Scientist: The target is a DUF3127 domain-containing protein from Bacteroidota: MDIKAKIEKIFPTHQVTGTFKKREFVVEFAENPQYPEYVKFECIQDKCDMLDNFSTGQEVTISFNLKGRKWTDPKNGEDRYFNTLQAWRINAESTAAPAPNGGGNTPPPPSANDEPDWLSEDSDDLPF

The starting design is a 77-residue minibinder: GPAEEEREIERVDTEMAYWVLQFAEENPGATVDDLFYFGLALIGQLAKPGSSAYVYRRLRMIARRVAREVLAYVRSQ

Backbone model:
Amino acid sequence: MDIKAKIEKIFPTHQVTGTFKKREFVVEFAENPQYPEYVKFECIQDKCDMLDNFSTGQEVTISFNLKGRKWTDPKNGEDRYFNTLQAWRINAESTAAPAPNGGGNTPPPPSANDEPDWLSEDSDDLPF
Amino acid sequence: GPAEEEREIERVDTEMAYWVLQFAEENPGATVDDLFYFGLALIGQLAKPGSSAYVYRRLRMIARRVAREVLAYVRSQ
């Protein structure tokens, strides 16, 4: 899934366990400029370093997975749902202004199927 | 093979840490045992069907480590 947004805030990378690190960032998403949405994304592992190339206020295209889990609490039998937005690619938006000398030399759009296969999982097929 | 099993273990380790952290953040009174049993429940969801007894033993050990490390992280924030 892709979204165009403006980077609002970039947090530090956190080494959560000896084998797992994550980095959070927030974007401003505004289809209506009077009603912006502030949306938290996460990068994990070596993807945390992607944010080193970006700054607050920069317009970007974010490619991400919507991830979720269902868990039934054994104490009370209630179902609980967990979700997150995991970014796996961040690209700078093309500048809105053409070059002053009339260069319309924007590259072709990248392939829509750039999602890494090793990040895709089918959680519905797990055994119990 | 052994290399495929190690990749499977590494993938589940990462996924387990990810979700155990989210559980701990949403349940601030959770004990290390609560995190451990949540991690154990995730093994059935995350491991490929037909994984060996060796893989399951490794993942149970990882669930204990992840529970301790995530709780320590959350307490330090």

Where do they meet?

Colleague: Mostly on the target's strands. Binder helix 1 lies across target Phe20, Lys67 and Phe82, helix 2 reaches target Trp71, and helix 3 meets target His14 through Gly18. All structures and outcomes here are computed rather than measured.

Scientist: Binder Glu26 rests on target Phe82, and binder Tyr73 on target His14 and Val16. How does E26Y with Y73S fare against the start?

Colleague: Worse, by prediction. Tyr26 keeps its contact, but Ser73 loses target His14, the pose shifts, and binder Asp34 loses its salt bridge to target Lys75. Serine may be too small, though either swap could be responsible.

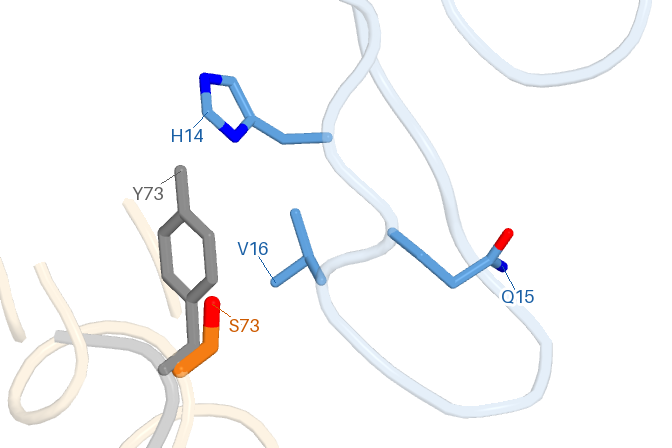
Y73S beside target His14 and Val16, with the old side chain gray, the new one orange and target residues blue. These views use one predicted model apiece and draw its polar contacts as dashes; the text goes by what most predictions agree on, which may be fewer bonds.

Scientist: Could Y73F alone, at that same patch, weaken the interaction?

Colleague: Unlikely; it is predicted to strengthen it, and becomes the incumbent. Phe73 still touches target His14 and Val16, so the hydroxyl seems dispensable, but the contacts don't explain the gain.

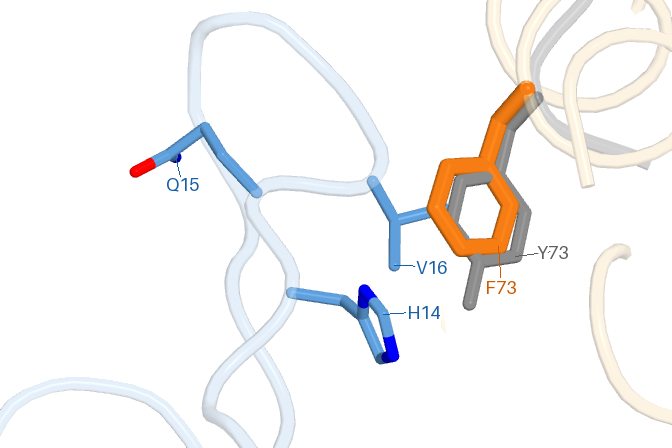
Y73F beside target His14, Gln15 and Val16.

Scientist: Binder Glu69 touches target Thr17 and hydrogen-bonds to the Gly18 backbone. Is the E69R variant a better binder than the incumbent?

Colleague: No, it is predicted to be far poorer. Binder Arg69 keeps the Thr17 contact without the backbone bond, and binder Thr14 loses its hydrogen bond to target Gln45. That backbone probably needs an acceptor, which arginine's side chain lacks.

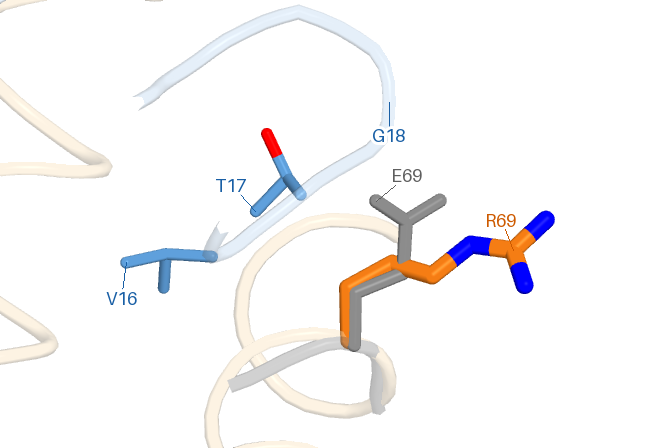
E69R beside target Thr17 and Gly18.

Scientist: Binder Pro2 has no steady contact, and Ala41 grazes target Trp71. How does P2E with A41Y fare?

Colleague: About equally in the predictions, so neither is kept. Tyr41 lies against target Trp71 and hydrogen-bonds to the Lys70 backbone, while Glu2 stays unengaged. Added contacts need not bring a gain.

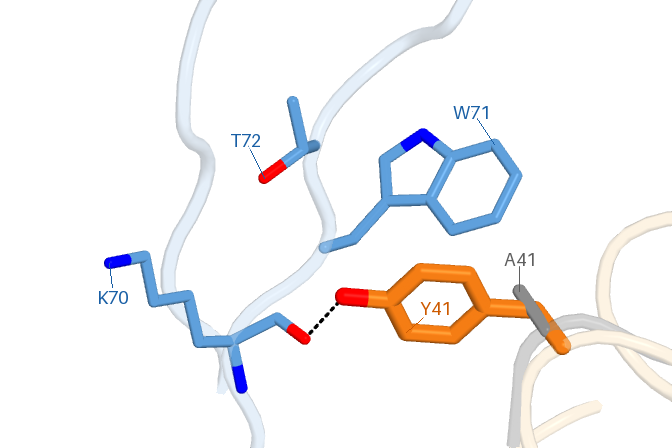
A41Y beside target Lys70 and Trp71.

Scientist: Binder Ala53 makes no lasting target contact. Could A53S weaken binding?

Colleague: Unlikely; predicted binding stays similar, and the incumbent stands. The pose shifts, but Ser53 also has no partner, which may be why it matters little.

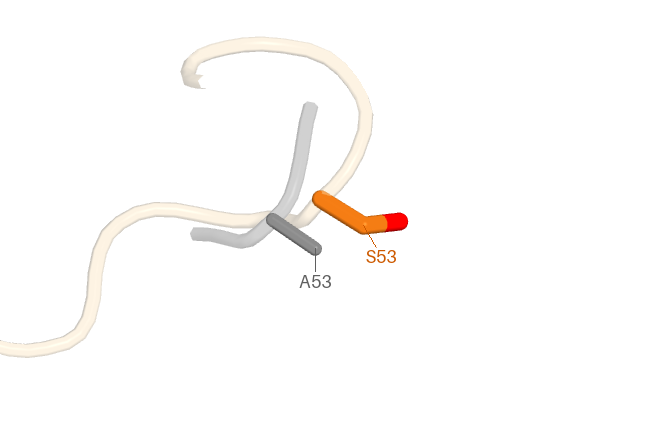
A53S, with no target residue close enough to draw.

Scientist: Binder Phe23 sits against target Trp71 and Phe82, and binder Val70 brushes target Val16 and Thr17. Does F23L with V70F make a better binder?

Colleague: No, a far poorer one is predicted. No reliable pose emerges, so there are no contacts to read. Leucine may sacrifice aromatic packing, or the new phenylalanine may crowd helix 3.

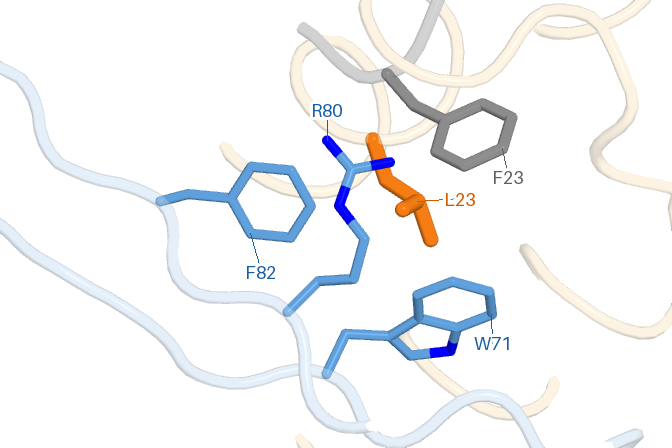
F23L beside target Trp71, Arg80 and Phe82.

Scientist: Binder Glu15 forms a salt bridge with target Lys67. How does E15D compare with the incumbent?

Colleague: It is predicted to fare worse. Asp15 loses the bridge and only skims target Phe128, and binder Tyr18 comes off target Lys67. The charge is unchanged, so the shorter reach is the likely cause.

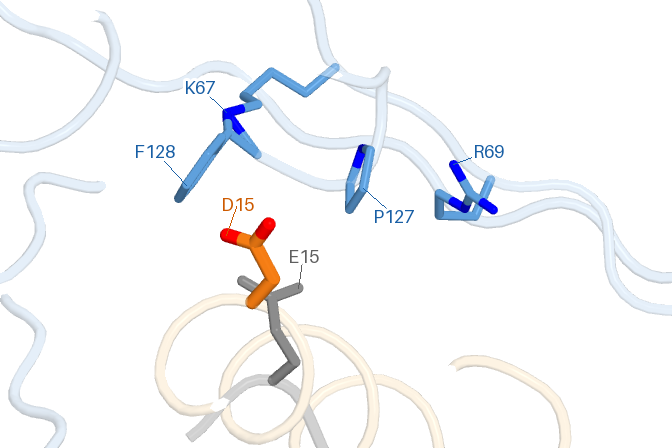
E15D beside target Lys67, Arg69 and Phe128.

Scientist: Binder Thr14 touches target Phe20 and hydrogen-bonds to target Gln45. Binder Trp19 covers target Lys67 through Arg69, Phe82 and Thr84. Could T14I with W19G weaken the interaction?

Colleague: Unlikely; it is expected to stay similar, and neither is kept. Ile14 keeps the packing without the hydrogen bond, and Gly19 hardly reaches target Arg69. Binder Glu15 gains a bridge to that arginine, which, with isoleucine's greasier surface, may offset the missing ring.

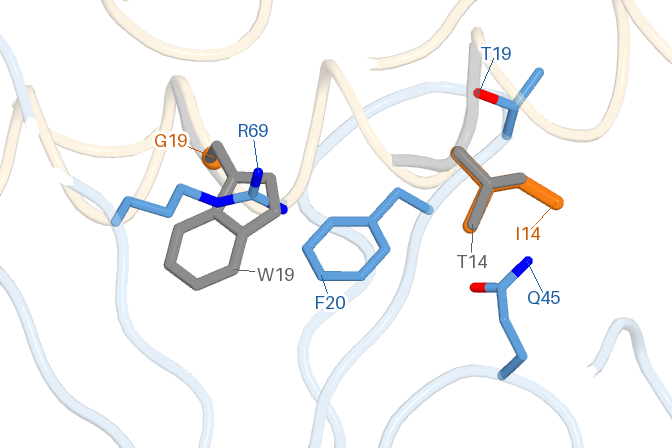
T14I and W19G near target Phe20, Gln45 and Arg69, with the old binder laid onto the new pose.

Scientist: Binder Ala17 rests on target Phe20, and binder Glu25 pairs with target Lys22, near the like-charged target Glu24. Is A17I with E25L a better binder?

Colleague: No, its predicted binding is far poorer. Ile17 adds target Thr17, but Leu25 loses the salt bridge, and binder Asp13 and Thr14 lose hydrogen bonds to target Thr19 and Gln45. Either extra bulk or the lost charge could be at fault.

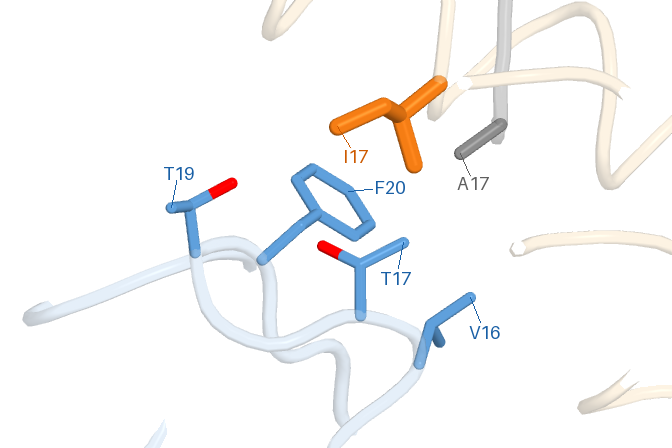
A17I beside target Thr17, Thr19 and Phe20.

Scientist: Binder Ala3 has no steady contact. Binder Tyr18 touches target Phe20, Ile44 and Lys67 and hydrogen-bonds to target Glu42 and Thr84. How does A3E with Y18T fare?

Colleague: Far better, by prediction, and both join the incumbent. Glu3 finds no partner, and Thr18 only grazes the target. However, binder Glu15 bridges to target Arg69, binder Gln45 settles against that arginine, and binder Gln22 hydrogen-bonds to the target's Asn83 backbone. A smaller residue may let helix 1 seat better, though neither swap is tested alone.

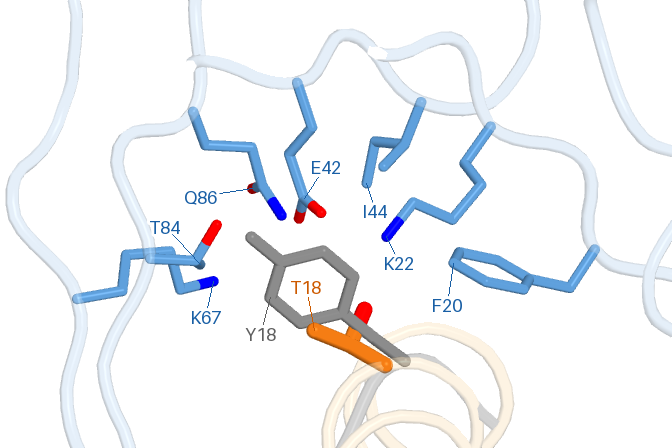
Y18T beside target Phe20, Glu42, Thr84 and Gln86.

Scientist: Binder Trp19 now spans target Lys67 through Arg69 and Phe82 through Thr84, and binder Ala41 still grazes target Trp71. Could W19D with A41G weaken binding?

Colleague: Yes, a large loss is predicted. Asp19 forms a salt bridge with target Arg69 but gives up the other contacts, while Gly41 still grazes Trp71. Since glycine at 19 is tolerated in an earlier variant, losing the ring may not be the whole cause. Burying a charge, or loosening helix 2 with glycine, could contribute.

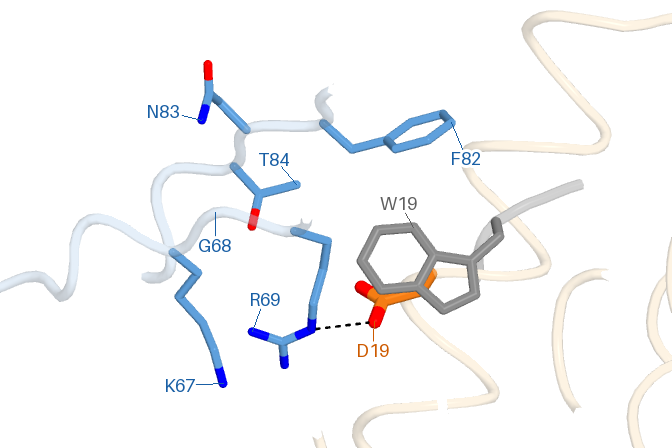
W19D beside target Lys67, Arg69 and Phe82.

Scientist: Binder Leu21 touches target Val16 and Lys22. Does L21Y, with W19L at that broad tryptophan site, give a better binder?

Colleague: No, the predictions make it far poorer. Leu19 holds only target Arg69 and Phe82, Tyr21 keeps the same partners, and binder Glu25 comes near target Glu24 again. Reduced coverage, added bulk or repulsion may each play a part.

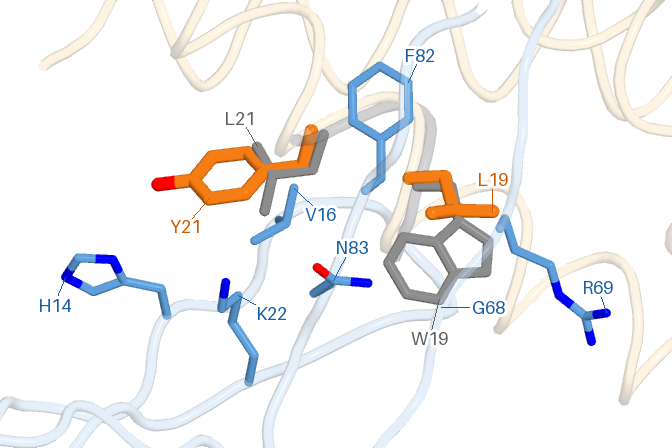
W19L and L21Y beside target Val16, Lys22, Arg69 and Phe82.

Scientist: Binder Asp13 now only brushes target Thr19. How does D13T fare?

Colleague: About equally, as computed, so it is not kept. Thr13 has no steady partner. Binder Arg11 gains target Trp118, while binder Thr14 and Gln45 each lose some packing. Position 13 seems peripheral.

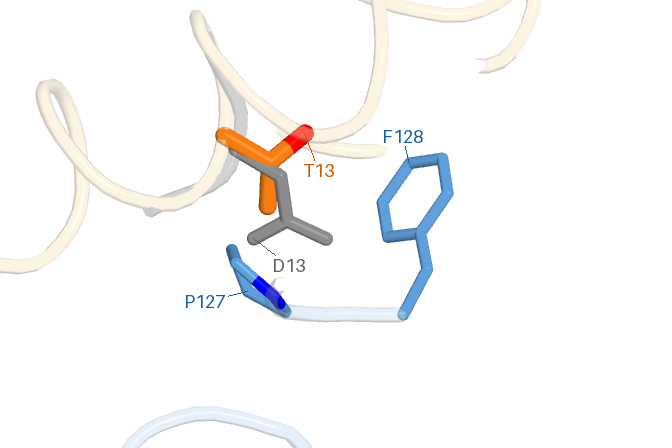
D13T with target Pro127 and Phe128, the old binder laid onto the new pose.

Scientist: Binder Phe73 lies on target His14 and Val16. Could F73G weaken the interaction?

Colleague: Yes, it is predicted to weaken it greatly. Gly73 holds neither residue, and binder Thr14 loses packing against target Gln45. The patch probably needs a large side chain, and glycine may also destabilize the helix.

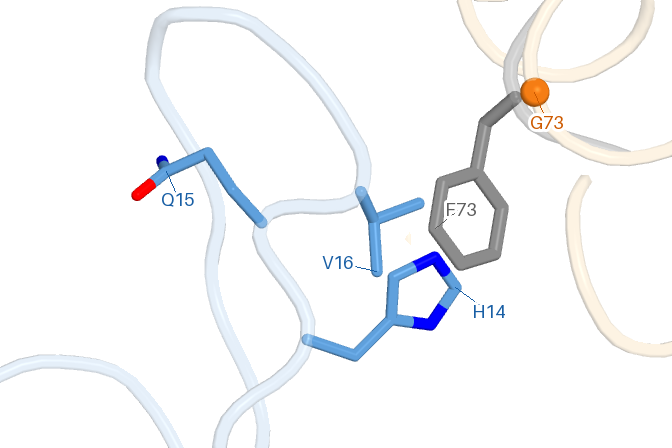
F73G beside target His14 and Val16.

Scientist: Binder Asn27, in a loop, hydrogen-bonds to target Arg80. Is the N27Q variant a better binder?

Colleague: No, they are predicted to be on par, so Asn27 stays. Gln27 keeps the bond, and binder Phe23 gains contact with the same arginine. Either amide apparently serves.

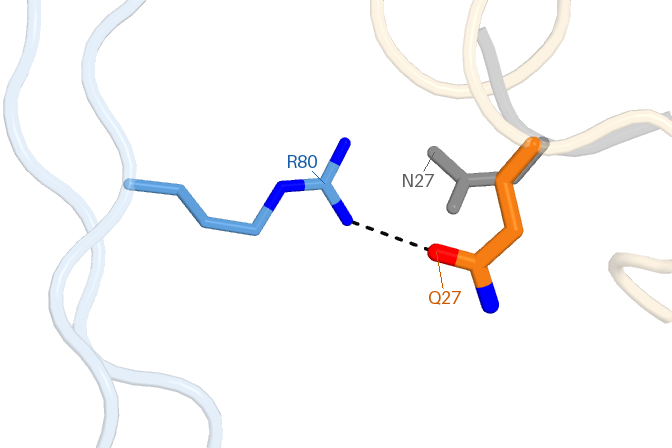
N27Q beside target Arg80.

Scientist: How does F73Y fare, restoring the hydroxyl to the ring on target His14 and Val16?

Colleague: About equally in the predictions, so Phe73 stays. Tyr73 makes the same contacts. Phenylalanine's earlier advantage may therefore be modest, or depend on the rest of the binder.

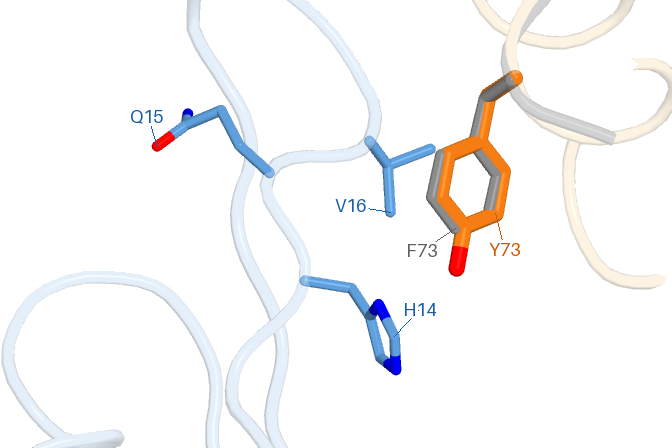
F73Y beside target His14 and Val16.

Scientist: Which design is best overall?

Colleague: The one carrying A3E, Y18T and Y73F, predicted to bind far better than the start, with a confidently modelled interface: GPEEEEREIERVDTEMATWVLQFAEENPGATVDDLFYFGLALIGQLAKPGSSAYVYRRLRMIARRVAREVLAFVRSQ

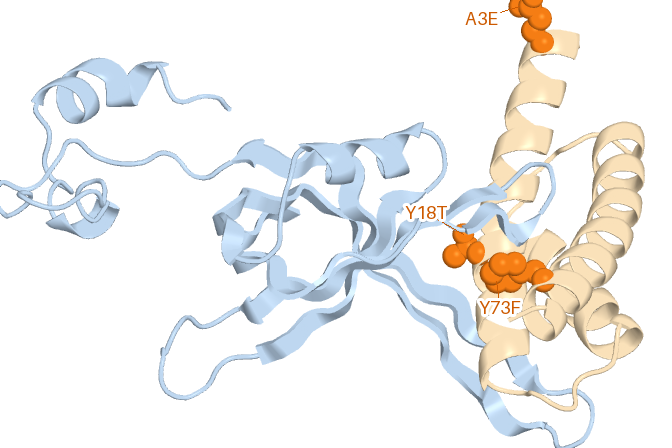
The final complex, with the target pale blue, the binder pale orange, and A3E, Y18T and Y73F as orange spheres.

Scientist: What does this target want from a binder?

Colleague: The predictions favor an aromatic ring at binder position 73, over target His14 and Val16. They favor glutamate at 15, long enough to reach target Lys67 and Arg69, and an acceptor at binder position 69 for the target's Gly18 backbone.

Paired swaps give less certain support to small residues at binder positions 17 and 18, leucine at 21, glutamate at 25, and phenylalanine at 23, which shares target Trp71 and Phe82 with the untested binder Phe38. Binder Trp19 covers a broad surface, though glycine is tolerated there alongside T14I.

The predictions argue against shortening binder Glu15, reversing the charge of binder Glu69, or stripping the ring from position 73. Aspartate or leucine at 19 also looks risky, although each is seen only with a second swap.